Mutating a nanobody against septicolysin

The starting design is a nanobody of 115 residues that sits against a patch of helix, loop and strand on septicolysin. Structures and outcomes alike are computed here, and none has been checked by experiment.

Target sequence: MSEMTFTSASAAKFIRRLEDEKARLLTSERENATYVLAQGEEELPPEYDYEQSFAQVDEIDRKVRQVRHALHAFNAVTLIPEEGITIDEALVLMAQLNNKLRRLDMLRSNQAKRRCESGLFHGNAVIEYEYANYDVKRAAEDYRALYERIAELQLRLDLVNQTERFSVEL

Starting nanobody: QVQLVESGGGLVQAGGSLRLSCAASGFTVSEYRNYWYRQAPGKEREWVAAISSRGGRTEYADSVKGRFTISRDNAKNTVYLQMNSLKPEDTAVYYCYVFVSKSYWGQGTQVTVSA

Here is the predicted structure of the unmutated complex.
């Protein structure tokens, strides 16, 4: 067992590398767990060690479990000082603000008044107008303000995720 | 094992100064973010100051900004809180805090600021 030290960013990368290694081991297992011979053909099995395969994957799974748990604990209590919330809360807030930004992006793209495509009534064209039921200019202003707010939050979150550390016994 | 031991608290008159120390063992203070929190009677524990790992970037709660300074001495493995221009509302138990493998708190040191 050894102690390893991570930032939130490096822990995520470490977990990704472990999961990639597991995927490679499982692909090798699928390819080599069985082999085909014709009747009378010489046995030439591919390399596969059943016990070792399970042991290697179990060890990877243990490490991932331990690092993920530690990362979650760290994120739950580690403050972003300028924001007064934890990393965990900031991750939720970021998702919520991005959702709001998408709503504002749609609303700011409407026209206050727009001529619709002609409809037909008994073969005659009917002109209709679509109106925004809100202040489109205000939506555009709110979009820009929120965009800057999201950028600020992301910068503060990135700083903490890349600089502050925690340890895991692996 | 990680341990944090605060010292330096006491009674001081308004306008005075105190320096709190947090002697750390079981980890290297420069490798982790270190914090000071405080808890006044009948209130919830609140964050006061933080110093980042390695780079030494400092942050402060608005209520103490400009009056308090967090620092560390890597050779002594100790974190400090220099408190200047103290006010009666700064009266609290002050705690140092770190997250290493989990949250660790010191025992606290009482600071009392008299009018």
């Amino acid at each position: 067992m050894s102690e390893m030290t991570f930032t939130s960013a490096s822990a995520a990368k470490f977990i990704r590398r472990l999961e990639d290694e597991k995927a490679r081991l499982l692909t090798s297992e699928r390819e080599n767990a069985t082999y085909v011979l014709a009747q009378g053909e010489e046995e030439l099995p591919p390399e596969y060690d059943y016990e070792q395969s399970f042991a290697q994957v179990d060890e990877i799974d243990r490490k991932v479990r331990q690092v993920r748990h530690a990362l979650h604990a760290f994120n739950a209590v580690t403050l972003i000082p300028e924001e007064g919330i934890t990393i965990d809360e900031a991750l939720v807030l970021m998702a919520q603000l991005n959702n709001k930004l998408r709503r504002l992006d749609m609303l700011r793209s409407n026209q206050a008044k727009r001529r619709c495509e002609s409809g037909l009534f008994h073969g005659n064209a009917v002109i209709e107008y679509e109106y925004a039921n809100y202040d489109v200019k205000r939506a555009a202003e709110d979009y820009r303000a929120l965009y800057e707010r999201i950028a600020e939050l992301q910068l503060r979150l990135d700083l903490v995720n890349q600089t502050e550390r925690f340890s895991v016994e692996l | 094992q990680v341990q944090l031991v605060e010292s330096g608290g006491g009674l001081v008159q308004a306008g005075g100064s105190l320096r709190l120390s947090c002697a750390a063992s079981g980890f290297t203070v420069s490798e982790y973010r270190n914090y000071w929190y405080r808890q006044a009677p009948g209130k919830e524990r609140e964050w006061v100051a933080a110093i980042s790992s390695r780079g030494g970037r400092t942050e402060y709660a608005d209520s103490v900004k400009g009056r308090f300074t967090i620092s560390r001495d890597n050779a002594k493995n100790t974190v400090y809180l220099q408190m200047n221009s103290l006010k009666p509302e700064d009266t609290a138990v002050y705690y140092c805090y770190v997250f290493v493998s989990k949250s660790y708190w010191g025992q606290g040191t009482q600071v009392t600021v008299s009018a």

Numbering runs sequentially along each chain and follows no antibody scheme. In the binder's CDR3, F99 rests on target A73, F74, V77 and F166, while V100 pairs its backbone with that of target S167. In CDR1, E31 and Y32 meet target R165, and R33 hydrogen-bonds to the backbone of target L79. In CDR2, S53 hydrogen-bonds to target T163 and E164, and R57 forms a salt bridge with target E82. Framework residue W47 leans on target L79 and P81. Each candidate mutates the best design so far and is compared with it.

1. The S53E, R54D candidate is built from the starting design and is predicted to be a much weaker binder. No reliable pose emerges. R54D removes a positive charge near target R165, which looks sensible, but S53E puts a longer, acidic side chain where serine bonds to target T163 and E164. Crowding or repulsion there is a possible cause, though the two mutations are not separated.

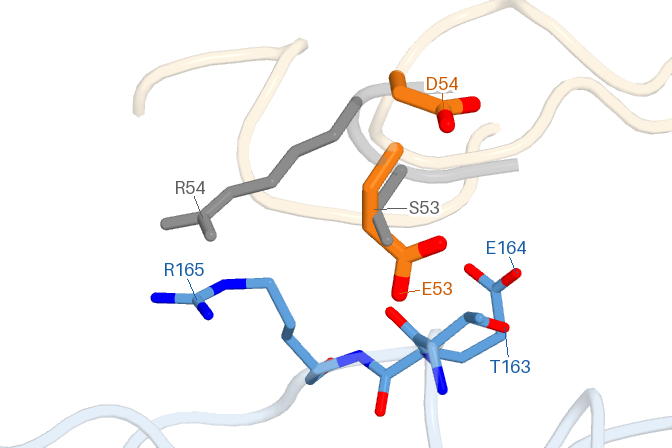
S53E and R54D, laid onto the earlier pose, near target T163, E164 and R165, with old side chains gray, new ones orange and target residues blue. Dashes in these pictures mark polar contacts in a single prediction; the description keeps to bonds found in a majority of the models.

2. S53D with S103T is expected to lower affinity sharply, and the complex cannot be modelled with confidence. Binder S103 in CDR3 only grazes target V77, so suspicion falls on position 53. Aspartate is shorter than glutamate but would still bring a negative charge close to target E164.

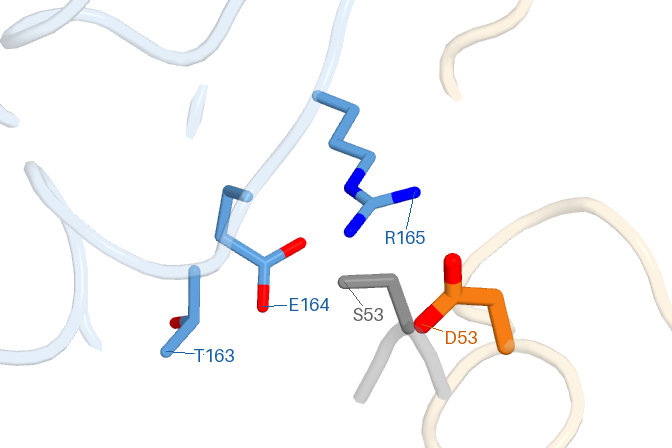
S53D near target T163, E164 and R165.

3. The binder bearing Y32W and S53N is predicted to stick far worse than the starting design. Again it finds no dependable pose. Asparagine is neutral, so the size of serine may matter as well as its lack of charge. However, tryptophan could also be too bulky where binder Y32 lies against target R165 and F166.

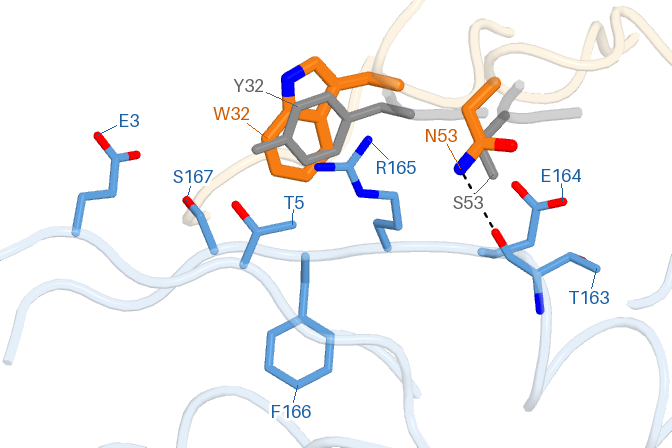
Y32W and S53N with target T163 through S167.

4. With R54G and Y97K, the modelled interaction is strongly disfavoured. The candidate has no trustworthy pose, and the old contacts say little about why: binder R54 sits near a like charge, and Y97 only brushes target V77. Glycine may loosen CDR2, or losing the aromatic ring may unsettle the base of CDR3.

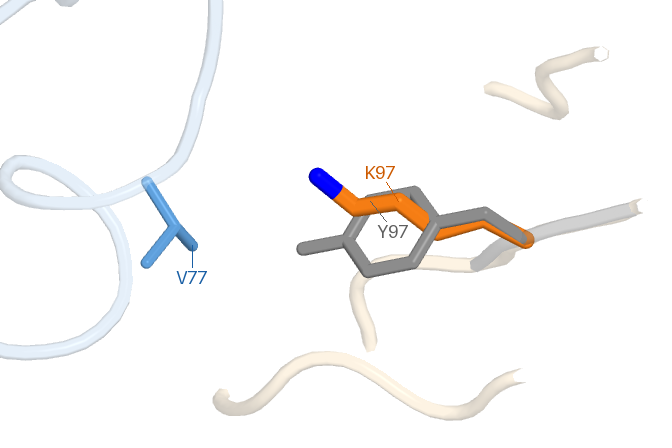
Y97K, laid onto the earlier pose, beside target V77.

5. The R33A, V100P candidate is predicted to be a much weaker binder, and its placement is uncertain. Alanine cannot make the side-chain hydrogen bond that binder R33 offers to target L79. Proline lacks an amide hydrogen and restricts the chain, so it may spoil the backbone pairing with target S167. Either loss could be enough.

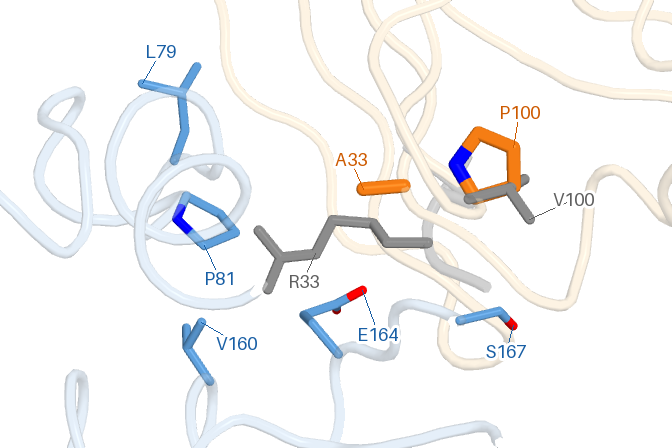
R33A and V100P with target L79, P81, E164 and S167.

6. R33Q with E59L is expected to raise affinity. Binder Q33 keeps the hydrogen bond to the backbone of target L79, now packs against that residue, and bonds to target E164 through its own backbone. In CDR2, E59 lay near the like charge of target E82, whereas L59 offers a nonpolar surface to target P81 and G84. Binder R57 also settles against P81, while E31 loses its backbone bond to target R165. Relief of repulsion plausibly helps, but the credit belongs to the pair. Both mutations are carried forward.

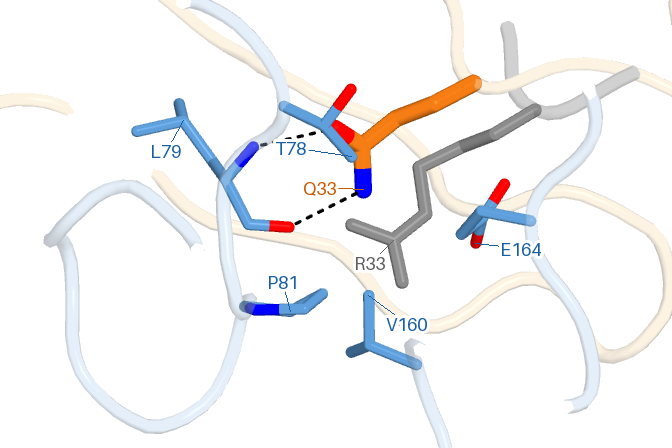
R33Q among target T78, L79, P81 and E164.

7. The binder bearing S101Q is predicted to stick less well than the best design so far. Serine and glutamine at this CDR3 position both lie against target S167, so the contacts do not explain the decline. The longer side chain gains no new partner, and serine stays.

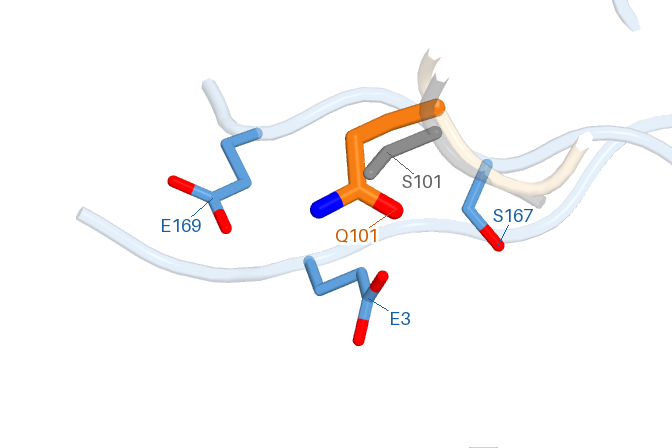
S101Q near target E3, S167 and E169.

8. With Y35K, the modelled interaction is favoured. Binder Y35, at the end of CDR1, hydrogen-bonds to the backbone of target V77 and L79. Lysine keeps only the bond to V77 and still packs against L79, so the gain is not evident from the contacts. Its flexible chain and charged amine may suit the backbone carbonyl better than a rigid phenol does. K35 is carried forward.

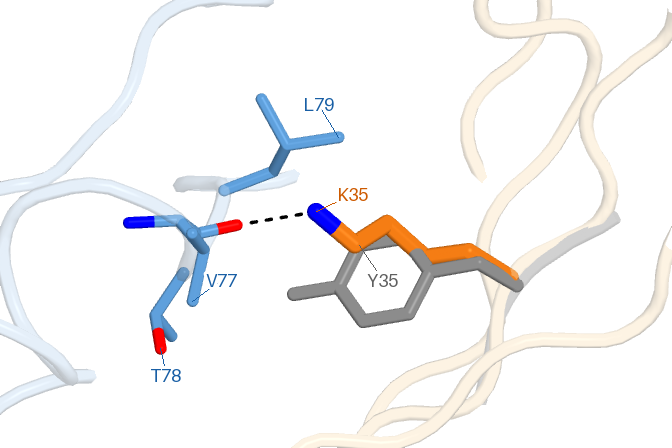
Y35K beside target V77, T78 and L79.

9. The Y32Q, K35R candidate is predicted to be a much weaker binder than the best design so far. Binder R35 repeats the contacts of lysine. Q32 still touches target R165 but loses the hydrogen bond to target S167, and binder L59 slips off target L79. Losing the flat aromatic face at position 32 is a plausible cause, although the bulkier arginine may contribute.

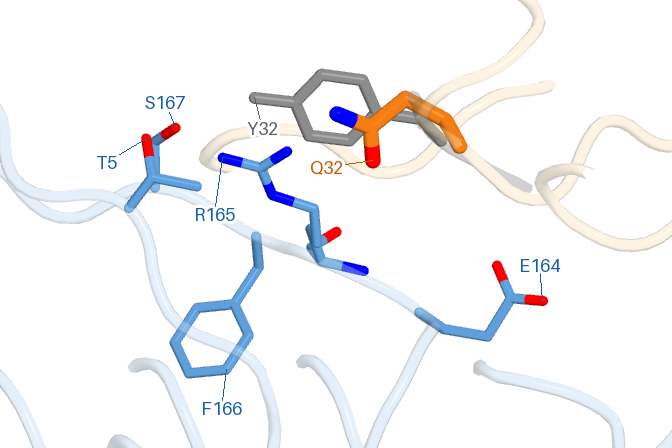
Y32Q with target R165, F166 and S167.

10. S52T with R54E is expected to raise affinity. Binder R54 has no lasting target contact at this stage, whereas E54 forms a salt bridge with target R165 and packs against T163. T52, with its extra methyl group, rests on target P81, which serine hardly reached. Binder Y32 gains packing on target F166 and Q33 gains a hydrogen bond to target E164, while L59 leaves target G84. Charge matching and a closer fit probably both help, and both mutations are kept. The result also suggests that S53E was the more harmful change in candidate 1.

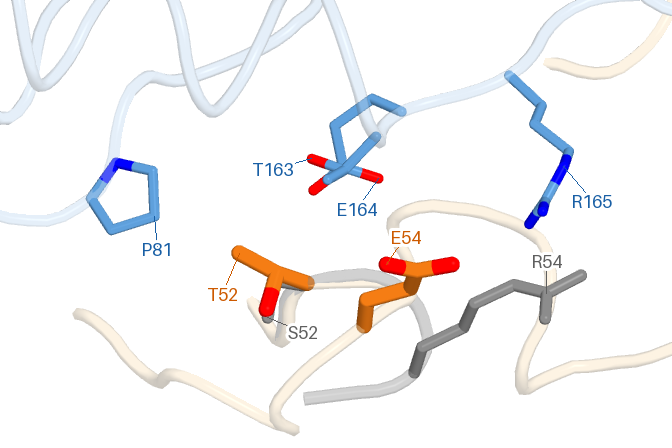
S52T and R54E with target P81, T163, E164 and R165.

11. The binder bearing F99P is predicted to stick far worse than the best design so far. This mutation alone leaves no credible pose. Binder F99 fills a nonpolar patch formed by target A73, F74, V77 and F166. Proline probably cannot reach across it, and may also bend CDR3 just before its pairing with the target strand.

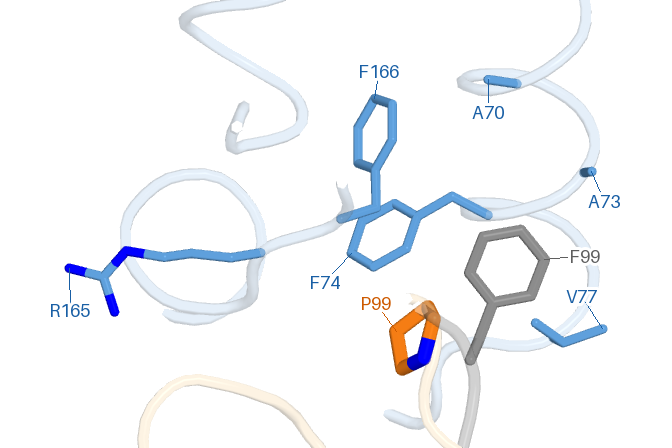
F99P facing target A73, F74, V77 and F166.

12. With Y32F and Q33A, the modelled interaction is disfavoured. Binder F32 still lies against target R165 and F166 but has no hydroxyl for S167. A33 gives up the hydrogen bonds to target L79 and E164, along with the packing on L79, and only skims E164. Position 33 loses more, but this pair alone cannot assign the cost.

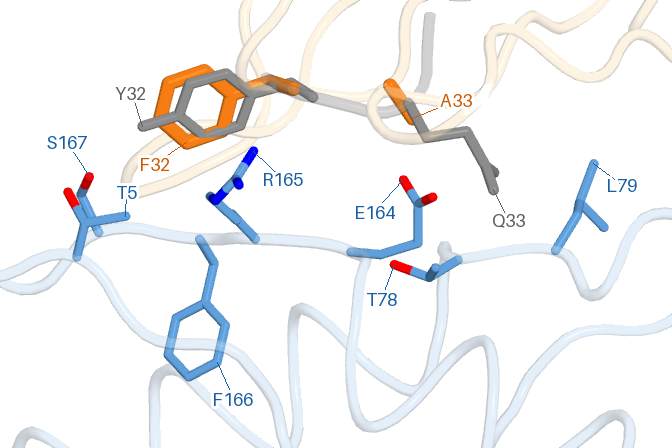
Y32F and Q33A with target L79 and E164 through S167.

13. The F99P, S101T candidate is predicted to be a much weaker binder and has no reliable pose. Binder S101 makes only glancing contact with target S167, and threonine there does not rescue the proline. Since F99P had the same effect alone, little can be learned about S101T.

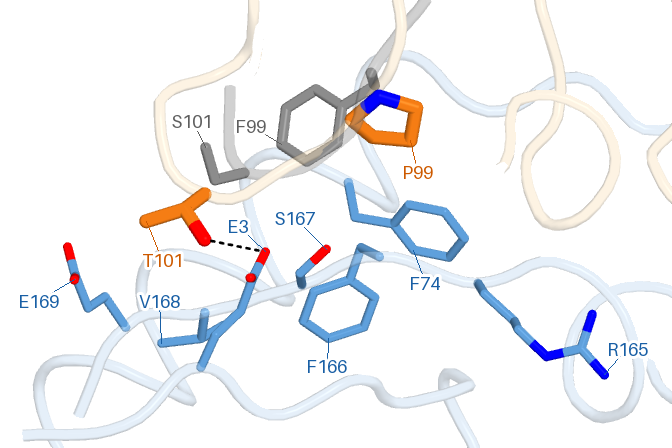
F99P and S101T with target F74, F166 and S167.

14. F99Y with V100M is expected to lower affinity sharply. Yet binder Y99 keeps the nonpolar contacts and adds a hydrogen bond to the backbone of target A70, and M100 keeps the pairing with target S167. Binder E31 and L59 even gain packing on target R165 and G84, respectively. The contacts do not account for the result. Burying a hydroxyl may be costly, or methionine may support a strand conformation less well than valine.

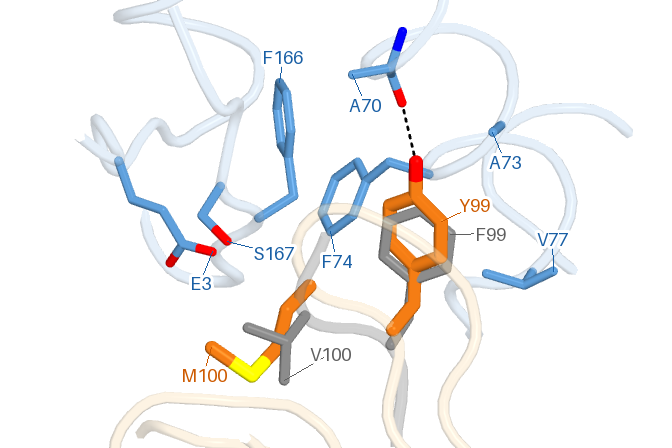
F99Y and V100M with target A70, A73, F74, V77, F166 and S167.

15. The binder bearing Y32F alone is predicted to stick about as well as the best design so far. The ring stays against target R165 and F166, the hydrogen bond to S167 disappears, and binder Q33 picks up contact with target T78. The hydroxyl therefore seems dispensable, which points to Q33A as the cause of the decline in candidate 12. With no gain to keep, tyrosine stays.

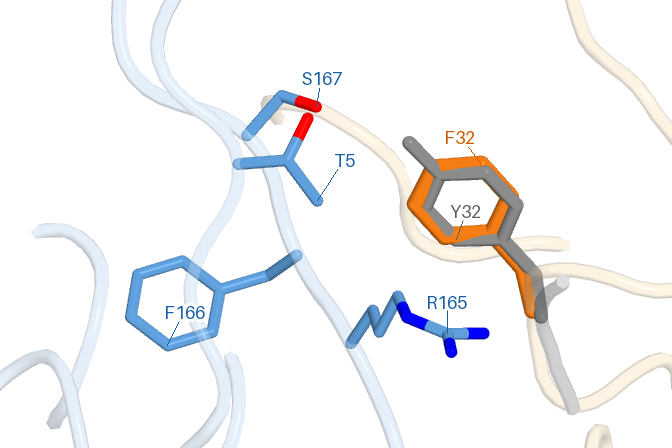
Y32F against target R165, F166 and S167.

16. With F99N, the modelled interaction is strongly disfavoured. Asparagine reaches target V77 but leaves A73, F74 and F166 uncovered. Although binder Q33 gains contact with target T78, it loses a hydrogen bond to target E164, and binder E54 comes away from target T163. A small polar residue evidently cannot replace the ring, and the effect seems to spread across the interface.

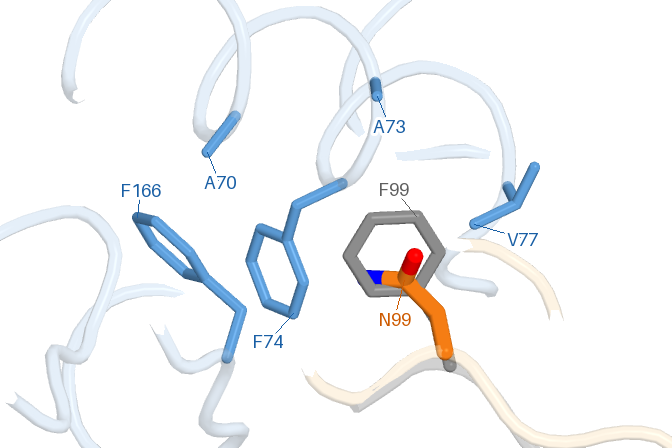
F99N facing target A73, F74, V77 and F166.

17. The Q33R, S101M candidate is predicted to be a much weaker binder, with no convincing pose. It gives up the glutamine that links target L79 and E164, and enlarges a residue at the fringe of target S167. Arginine was accommodated at position 33 in the starting design, so it may fit poorly only among its new neighbours, perhaps the positive K35 of the binder. Methionine could also be responsible, since S101Q was unfavourable too.

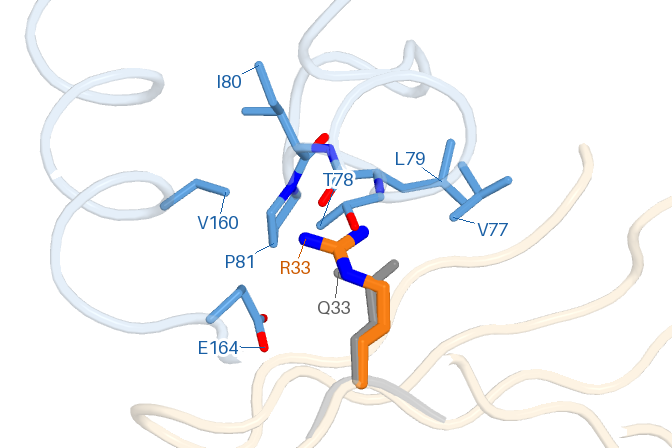
Q33R, laid onto the earlier pose, among target L79, P81 and E164.

18. T52Y with R57V is expected to lower affinity. Binder Y52 hydrogen-bonds to the backbone of target L79 and I80 and packs more widely than threonine. V57, however, makes no lasting contact, giving up the salt bridge with target E82 and the packing on P81 and L159. Binder Q33 also loses a hydrogen bond to target E164, and L59 shifts from target P81 to E82. These losses appear to outweigh the new contacts, and neither mutation is kept.

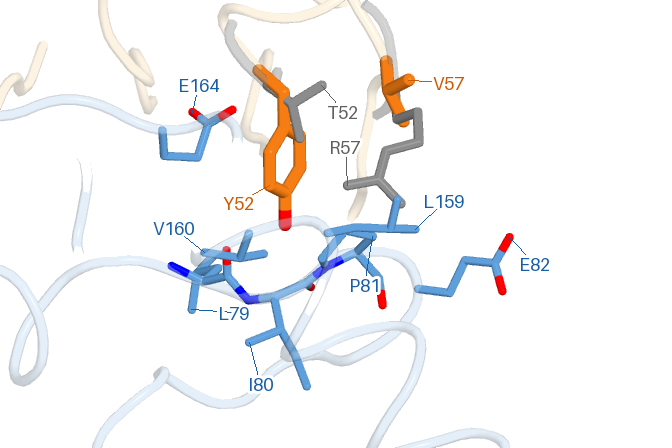
T52Y and R57V with target L79, I80, P81, E82, L159 and E164.

The best design overall is candidate 10, which carries R33Q, Y35K, S52T, R54E and E59L. It is predicted to bind far better than the starting design, although confidence in its modelled interface is only moderate.

Final nanobody: QVQLVESGGGLVQAGGSLRLSCAASGFTVSEYQNKWYRQAPGKEREWVAAITSEGGRTLYADSVKGRFTISRDNAKNTVYLQMNSLKPEDTAVYYCYVFVSKSYWGQGTQVTVSA

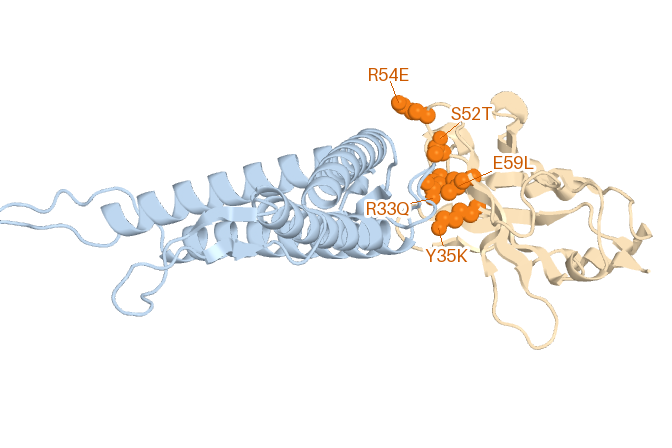
The final complex, with the target pale blue, the binder pale orange and the side chains that differ from the start as orange spheres.

Against this target, the predictions favour a phenylalanine at binder position 99 to cover the nonpolar patch of target A73, F74, V77 and F166, with V100 pairing along the strand at target S167. Binder position 32 is best served by tyrosine or phenylalanine against target R165 and F166. The exposed backbone of target V77 and L79 suits hydrogen-bond donors, here binder K35 and Q33, while W47, T52 and L59 supply nonpolar surface around target L79 and P81. Charges do best when matched, with binder E54 facing target R165 and binder R57 facing target E82.

The predictions also favour keeping the small serines at binder positions 53 and 101, though position 53 was only ever changed alongside another residue. They argue against proline or a polar group at position 99, alanine at position 33, and acidic side chains beside target E82 or E164. An added hydrogen bond is no guarantee of better predicted binding, especially when it comes with changes to residues that already fit.